# Editing an antibody Fv against MJ0540

The target, uncharacterized protein MJ0540 from Methanocaldococcus jannaschii: MEEIIDVKNPKEVIEYLNNIDVDEYVEIYFGRVHVEGRLMHYNDGLIRLVHEKYGIIEVEIEKILDDLLELVHSNGEKRVVLRFY

The starting antibody Fv: VH: QVQLVQSGAEVKKPGSSVKVSCKASGYTFTVYWLHWVRQAPGQGLEWIGVIVPQYGETAYNQKFKGRATITADKSTSTAYMELSSLRSEDTAVYYCARGNYDVRLRVPTKQVWGQGTLVTVSS VL: QIQLTQSPSSLSASVGDRVTITCSASSSVGYIYWYQQKPGKAPKAWIYKTSNLESGVPSRFSGSGSGTDYTLTISSLQPEDFATYYCQQRSQLPLTFGGGTKVEIK

A model of the two together, with the target as the first chain:
Amino acid sequence: MEEIIDVKNPKEVIEYLNNIDVDEYVEIYFGRVHVEGRLMHYNDGLIRLVHEKYGIIEVEIEKILDDLLELVHSNGEKRVVLRFY
Amino acid sequence: QVQLVQSGAEVKKPGSSVKVSCKASGYTFTVYWLHWVRQAPGQGLEWIGVIVPQYGETAYNQKFKGRATITADKSTSTAYMELSSLRSEDTAVYYCARGNYDVRLRVPTKQVWGQGTLVTVSS
Amino acid sequence: QIQLTQSPSSLSASVGDRVTITCSASSSVGYIYWYQQKPGKAPKAWIYKTSNLESGVPSRFSGSGSGTDYTLTISSLQPEDFATYYCQQRSQLPLTFGGGTKVEIK
Repeated sequence: MEEIIDVKNPKEVIEYLNNIDVDEYVEIYFGRVHVEGRLMHYNDGLIRLVHEKYGIIEVEIEKILDDLLELVHSNGEKRVVLRFY
Repeated sequence: QVQLVQSGAEVKKPGSSVKVSCKASGYTFTVYWLHWVRQAPGQGLEWIGVIVPQYGETAYNQKFKGRATITADKSTSTAYMELSSLRSEDTAVYYCARGNYDVRLRVPTKQVWGQGTLVTVSS
Repeated sequence: QIQLTQSPSSLSASVGDRVTITCSASSSVGYIYWYQQKPGKAPKAWIYKTSNLESGVPSRFSGSGSGTDYTLTISSLQPEDFATYYCQQRSQLPLTFGGGTKVEIK
């Protein structure tokens, strides 16, 4: 099951990240970059993901808001795709 | 069958350290995160921290940062929690608990708890 | 840190009663998890992601809610349901639990 949400204001990603569970899977596309992993925490604008192969990945979400293209969240029941204008 | 088997009860003096073990079986140790939680007598549950066994990466409740150390040994599928500078208020049953997310399948799974380890700190 | 407030802290009920336990979060969370604990035993996972019963949990149990307000309901209390129930949030570290609700026989 996939749900697609079109988001006009990229800052809304911050609210979304505060309401998903730790250990759930997240993918972030910004500019030409793709990062993914299990959410370890999101604090002070910093998201920390645990990738199966590449270890710990940190992204400063507030610094990439203007380049944000998609956030994909998988929680086992559905896959949510936030698309940014 | 998924199991978490913890080390036995301990009696400690204030100022000392305790190290509790948690042996995992019945699943792939590195696929799941492993949490530590404690419960003081007659009290509720308190989260201590988590480890990612694949990498040894940890996160701690700030209350225990500096005193708690969580480690994992992949070769024996065993996690450890060490608490230093013990005080009487650290008297509690300490539990390990497997996280509920299977990273290979990207789905939730059943959370599993160890049987608990009573640590008594007495003057 | 997200605080979870359970209500009531304890209750006495008879077999067959409908029981409702609430869990209120200090800020919005995505999901609430429920545990059942009997004396001398580790907590058991009971309800995951707000409304999904763990395997082996009787259908008389249900969970609901969103945002900050969540409930666990037992439609017809049975003798084996006398226990302490805890809610938990997993949206933010540190992970936190409610203070518990002890369900006792009347």

The site includes an acidic stretch (D21, D23, E24), nonpolar side chains (V22, M40, V50), the basic R38, and loops around E52 and G76. Target residues have no prefix. Binder residues carry H: for the heavy chain or L: for the light, numbered sequentially along each chain. All structures and binding effects here are computed, not measured, and may be mistaken.

## H:T58M

H:T58, in CDR-H2, only grazes M40. Is the H:T58M variant better, worse or tied?

Prediction: Tied. The starting design remains the template, the best design so far, on which each variant is built. Methionine finds no lasting contact, and neighboring H:E57 loses its packing on M40 and its salt bridge with R48.

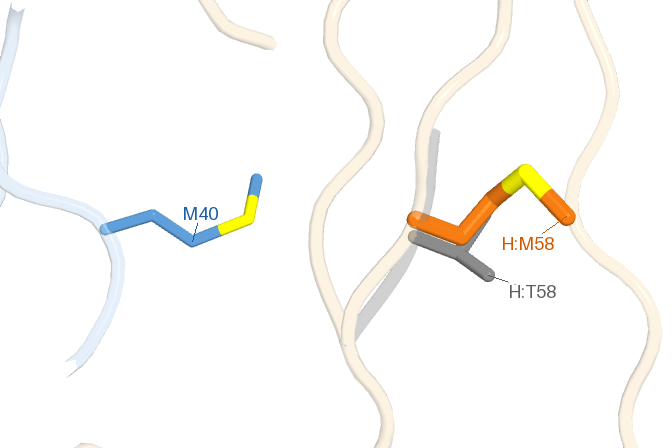
H:T58M near M40, with the old side chain gray, the new one orange and the target blue. These views use one predicted model apiece and draw its polar contacts as dashes; some don't hold up in repeat predictions, and the text doesn't count them.

## H:W33F + H:K110R

H:W33, in CDR-H1, lies against V22, D23, R38, M40 and V50. H:K110, in CDR-H3, has no stable target contact. What is the binding outcome of H:W33F + H:K110R?

Prediction: An improvement, and both edits enter the template. Phenylalanine keeps all those partners except M40, while arginine stays out of steady contact. The contacts do not explain the gain, and neither edit can be credited alone.

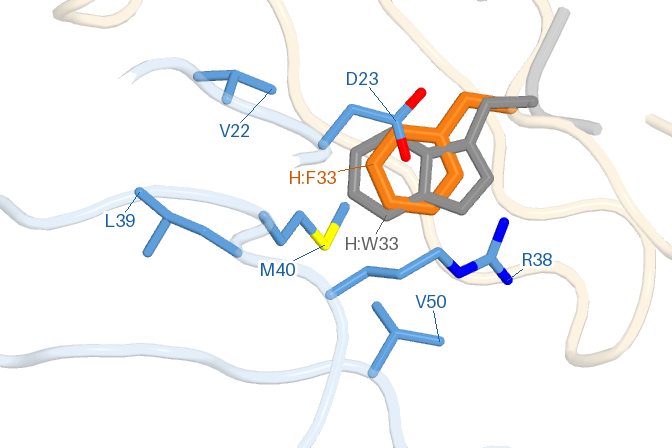
H:W33F among V22, D23, R38, M40 and V50.

## L:S28T

L:S28, in CDR-L1, hydrogen-bonds to N19. After L:S28T, does the binder attach better than before?

Prediction: No, about as before, so serine stays. Threonine merely brushes N19, suggesting that this hydrogen bond contributes little.

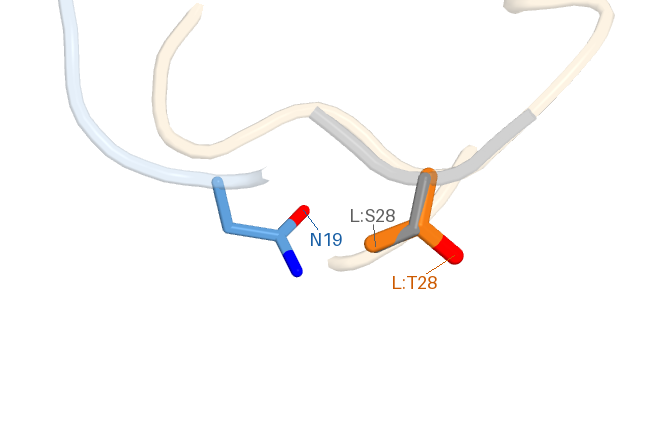
L:S28T beside N19.

## H:Y55N + H:N100H

H:Y55, in CDR-H2, rests on V50 and G55 and hydrogen-bonds to the backbone of H51, E52 and G55. H:N100, in CDR-H3, grazes D23. Is binding better after H:Y55N + H:N100H, or not?

Prediction: Not better; it is essentially unchanged, and the template stands. H:N55 keeps only the H51 bond, and histidine skims D21 through E24. New contacts from H:Q54 and H:Y101 may offset the missing ring.

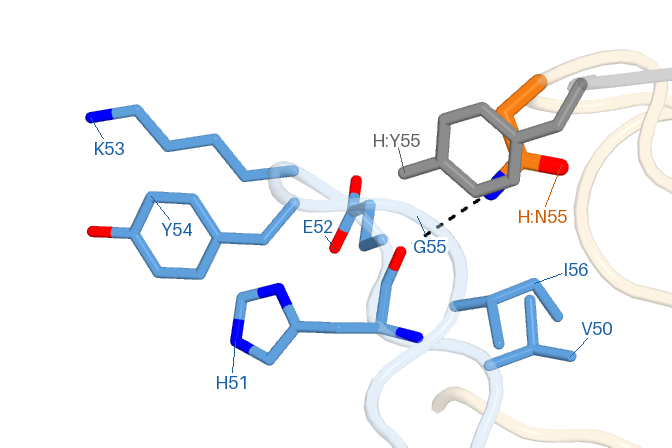
H:Y55N beside target residues V50 through I56.

## H:N100K + L:S91V

H:N100 lightly touches D23, while L:S91, in CDR-L3, skims N18 through D21. What does H:N100K + L:S91V do to binding?

Prediction: Nothing notable, and neither edit is kept. H:K100 bonds to D23 through its backbone, with no salt bridge from its new charge. Valine settles against N19 and D21, but hydrogen bonds to R38, Y25 and N19 disappear elsewhere, possibly canceling any benefit.

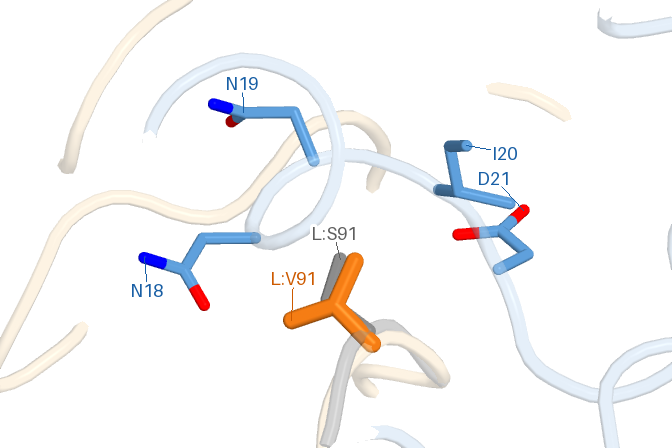
L:S91V beside N18, N19, I20 and D21.

## H:Y55F + L:S91T

H:Y55 meets V50 and the E52 loop through packing and hydrogen bonds, and L:S91 just reaches N18 through D21. Is H:Y55F + L:S91T better, worse or tied?

Prediction: Tied, leaving the template unchanged. Phenylalanine lacks the hydroxyl and loses the bonds, but lies against V50, E52, K53 and G55. Threonine contacts N19 and hydrogen-bonds to D21. Ring packing may be enough at H:55, although the second edit could mask a cost.

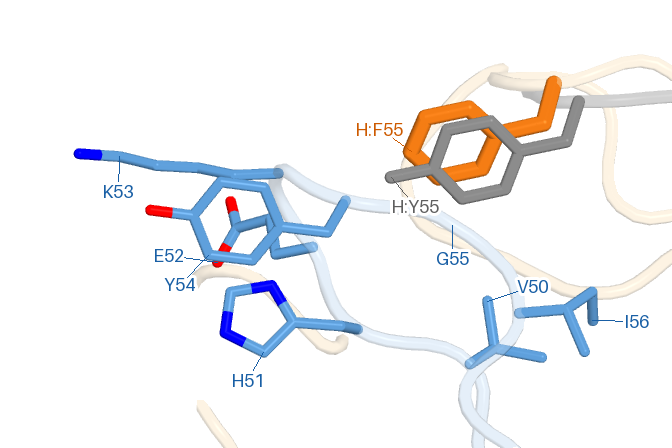
H:Y55F with V50, H51, E52, K53 and G55.

## H:F33Y + H:Q111E

H:F33 sits against V22, D23, R38 and V50. H:Q111, in CDR-H3, has no lasting target partner. What is the binding outcome of H:F33Y + H:Q111E?

Prediction: No meaningful shift, so neither edit carries forward. Tyrosine adds packing with L39 and M40 and bonds to the R38 and L39 backbone, while glutamate finds no steady partner. Burying a hydroxyl costs its bonds to water, which may cancel the gain.

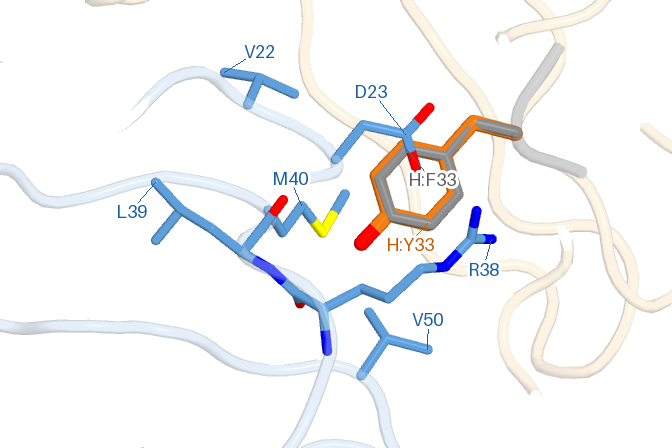
H:F33Y among V22, D23, R38, L39, M40 and V50.

## H:G99S + L:Q92L

H:G99, in CDR-H3, has marginal contact with D23, as L:Q92, in CDR-L3, does with N18. Does the binder attach better after H:G99S + L:Q92L?

Prediction: No, it attaches less well, and both edits are dropped. Serine hydrogen-bonds to D23 and leucine meets N43, yet CDR-H3 loses packing on R38 and G76 and a salt bridge with E36. Replacing a flexible glycine may shift that loop, though either edit could be responsible.

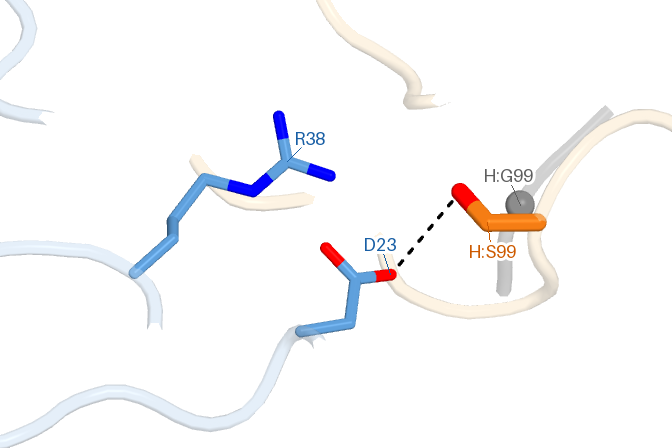
H:G99S near D23 and R38.

## H:F33M + L:R90N

H:F33 contacts V22, D23, R38 and V50. L:R90, in CDR-L3, leans on D21 and shares a backbone hydrogen bond with V22. Is binding better after H:F33M + L:R90N, or not?

Prediction: It is worse, so the template stands. Methionine trades V50 for M40, while asparagine preserves the arginine's contacts. Losing either a rigid aromatic ring or a positive charge near the acidic stretch could account for the decline.

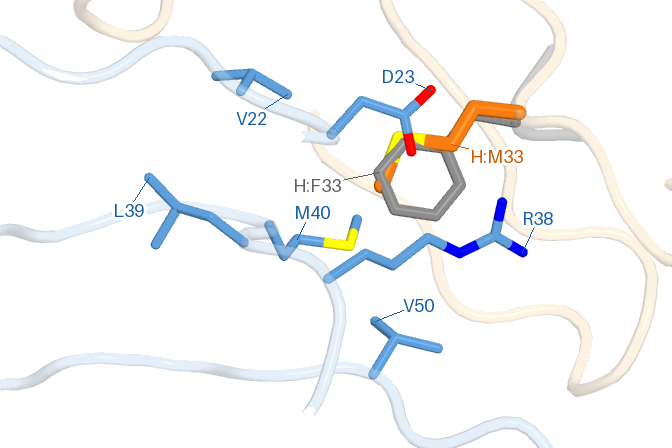
H:F33M among V22, D23, R38, M40 and V50.

## H:F33Y + H:Y55F

Both original rings touch V50. H:F33 also meets V22, D23 and R38, and H:Y55 bonds to the E52 loop. What does H:F33Y + H:Y55F do to binding?

Prediction: Binding holds steady, and the pair is set aside. H:Y33 again bonds to the R38 and L39 backbone, while H:F55 rests on V50 and G55. As in the earlier H:Y33 variant, CDR-H3 loses a bond to Y25 and packing on G76, so gains and losses may balance.

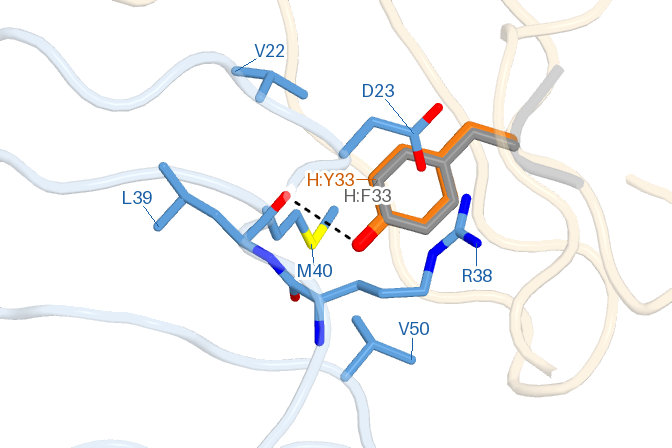
H:F33Y with V22, D23, R38, L39, M40 and V50.

## H:T58F

H:T58 makes only glancing contact with M40 and R48. Is H:T58F better, worse or tied?

Prediction: Worse, so threonine stays. Phenylalanine only brushes M40, and H:Y101 loses its packing on D23. Since flexible methionine is tolerated here, the rigid ring may be harder to accommodate, but the contacts give no clear cause.

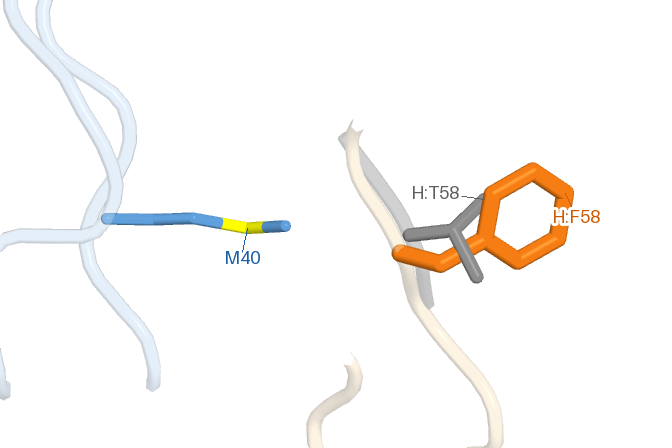
H:T58F near M40.

## H:V103P

H:V103, in CDR-H3, rests against R38. What is the binding outcome of H:V103P?

Prediction: An improvement, and proline joins the template. It keeps the R38 contact, while H:R106 loses its salt bridge with E36. No added contact explains the gain. Proline restricts backbone motion and may hold the loop in a shape suited to the target.

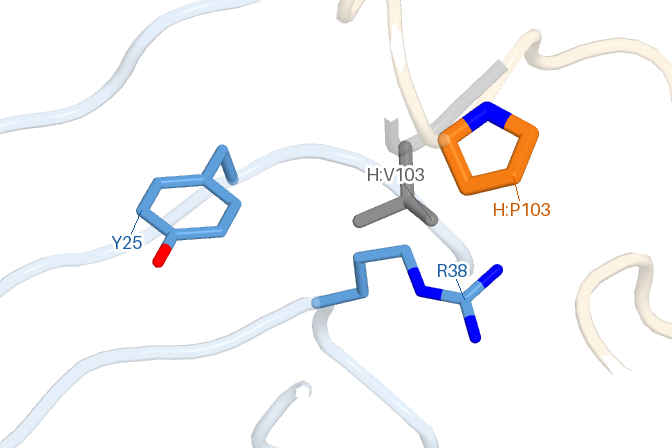
H:V103P beside Y25 and R38.

## H:F33W + H:Y55F

H:F33 now touches V22, D23, R38, M40 and V50. H:Y55 still rests on V50 and G55 and bonds to the E52 loop backbone. Does the binder attach better after H:F33W + H:Y55F?

Prediction: Yes, slightly better, and this variant becomes the template. Tryptophan keeps the same partners, and H:F55 lies along E52, K53 and G55. CDR-H3 gains contacts with Y25, S74 and G76, while H:E57 loses its salt bridge with R48. The two rings may suit a subtly adjusted fit, but their separate contributions are unknown.

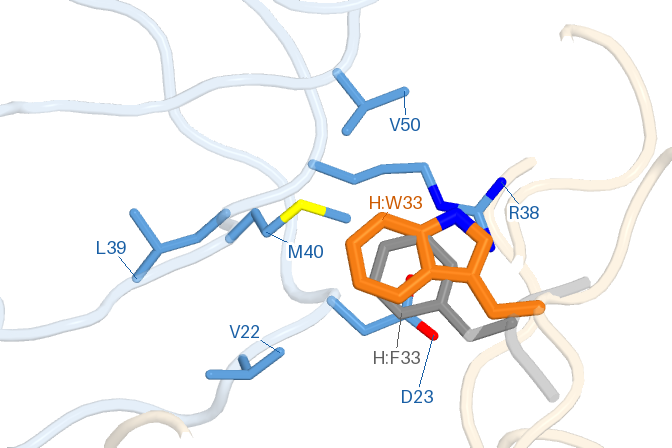
H:F33W among V22, D23, R38, M40 and V50.

## H:E57M + H:Y101K

H:E57, in CDR-H2, contacts I56. H:Y101, in CDR-H3, lies over D23 and E24 and bonds to the Y25 and S74 backbone. What does H:E57M + H:Y101K do to binding?

Prediction: It weakens binding, and neither edit is kept. Methionine touches V50 and I56, but lysine loses the tyrosine's contacts and only grazes R38. That loss is a plausible cause, though the edits are not tested separately. A positive charge near acidic residues does not guarantee a salt bridge.

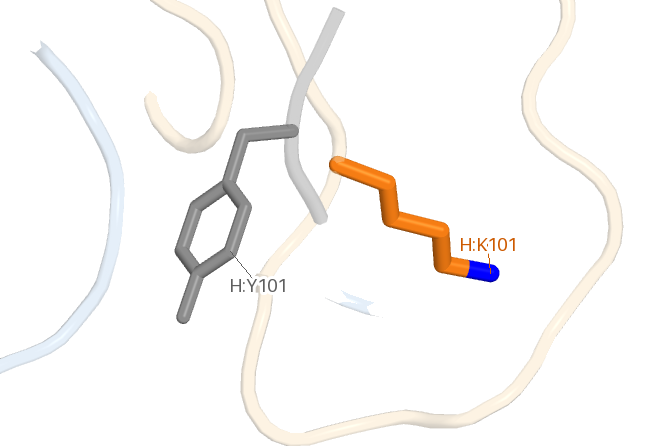
H:Y101K, with the old binder overlaid on the new pose and no target residue near enough to draw.

## The resulting design

The best design overall: VH: QVQLVQSGAEVKKPGSSVKVSCKASGYTFTVYWLHWVRQAPGQGLEWIGVIVPQFGETAYNQKFKGRATITADKSTSTAYMELSSLRSEDTAVYYCARGNYDPRLRVPTRQVWGQGTLVTVSS VL: QIQLTQSPSSLSASVGDRVTITCSASSSVGYIYWYQQKPGKAPKAWIYKTSNLESGVPSRFSGSGSGTDYTLTISSLQPEDFATYYCQQRSQLPLTFGGGTKVEIK

It carries H:Y55F + H:V103P + H:K110R, with tryptophan restored at H:33. It is predicted to bind far better than the starting design, and its interface is modeled with confidence. Only H:V103P has its predicted benefit isolated by a single-edit variant.

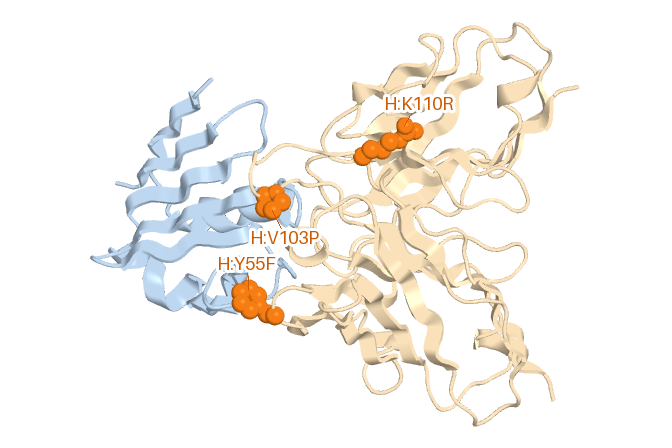
The whole complex, with the target pale blue, the binder pale orange and the side chains of H:Y55F + H:V103P + H:K110R as orange spheres.

## What MJ0540 wants from a binder

The predictions favor an aromatic ring at H:33 against V22, D23, R38, M40 and V50, tyrosine at H:101 over D23 and E24, and proline at H:103 beside R38. Phenylalanine suits H:55 along the E52 loop, although tyrosine and asparagine are tolerated. Any role for H:R110 appears indirect.

In the modeled light chain, L:Y33 hydrogen-bonds to D21, positively charged L:K49 pairs with D21 and E24, and nonpolar L:L93 covers V22, H41 and Y42. Alternatives at these positions are untested.

The predictions disfavor phenylalanine at H:58. With less certainty, because the edits come in pairs, they also disfavor H:G99S + L:Q92L, H:F33M + L:R90N and H:E57M + H:Y101K. Overall, they favor preserving aromatic packing and a suitable CDR-H3 shape over simply adding hydrogen bonds.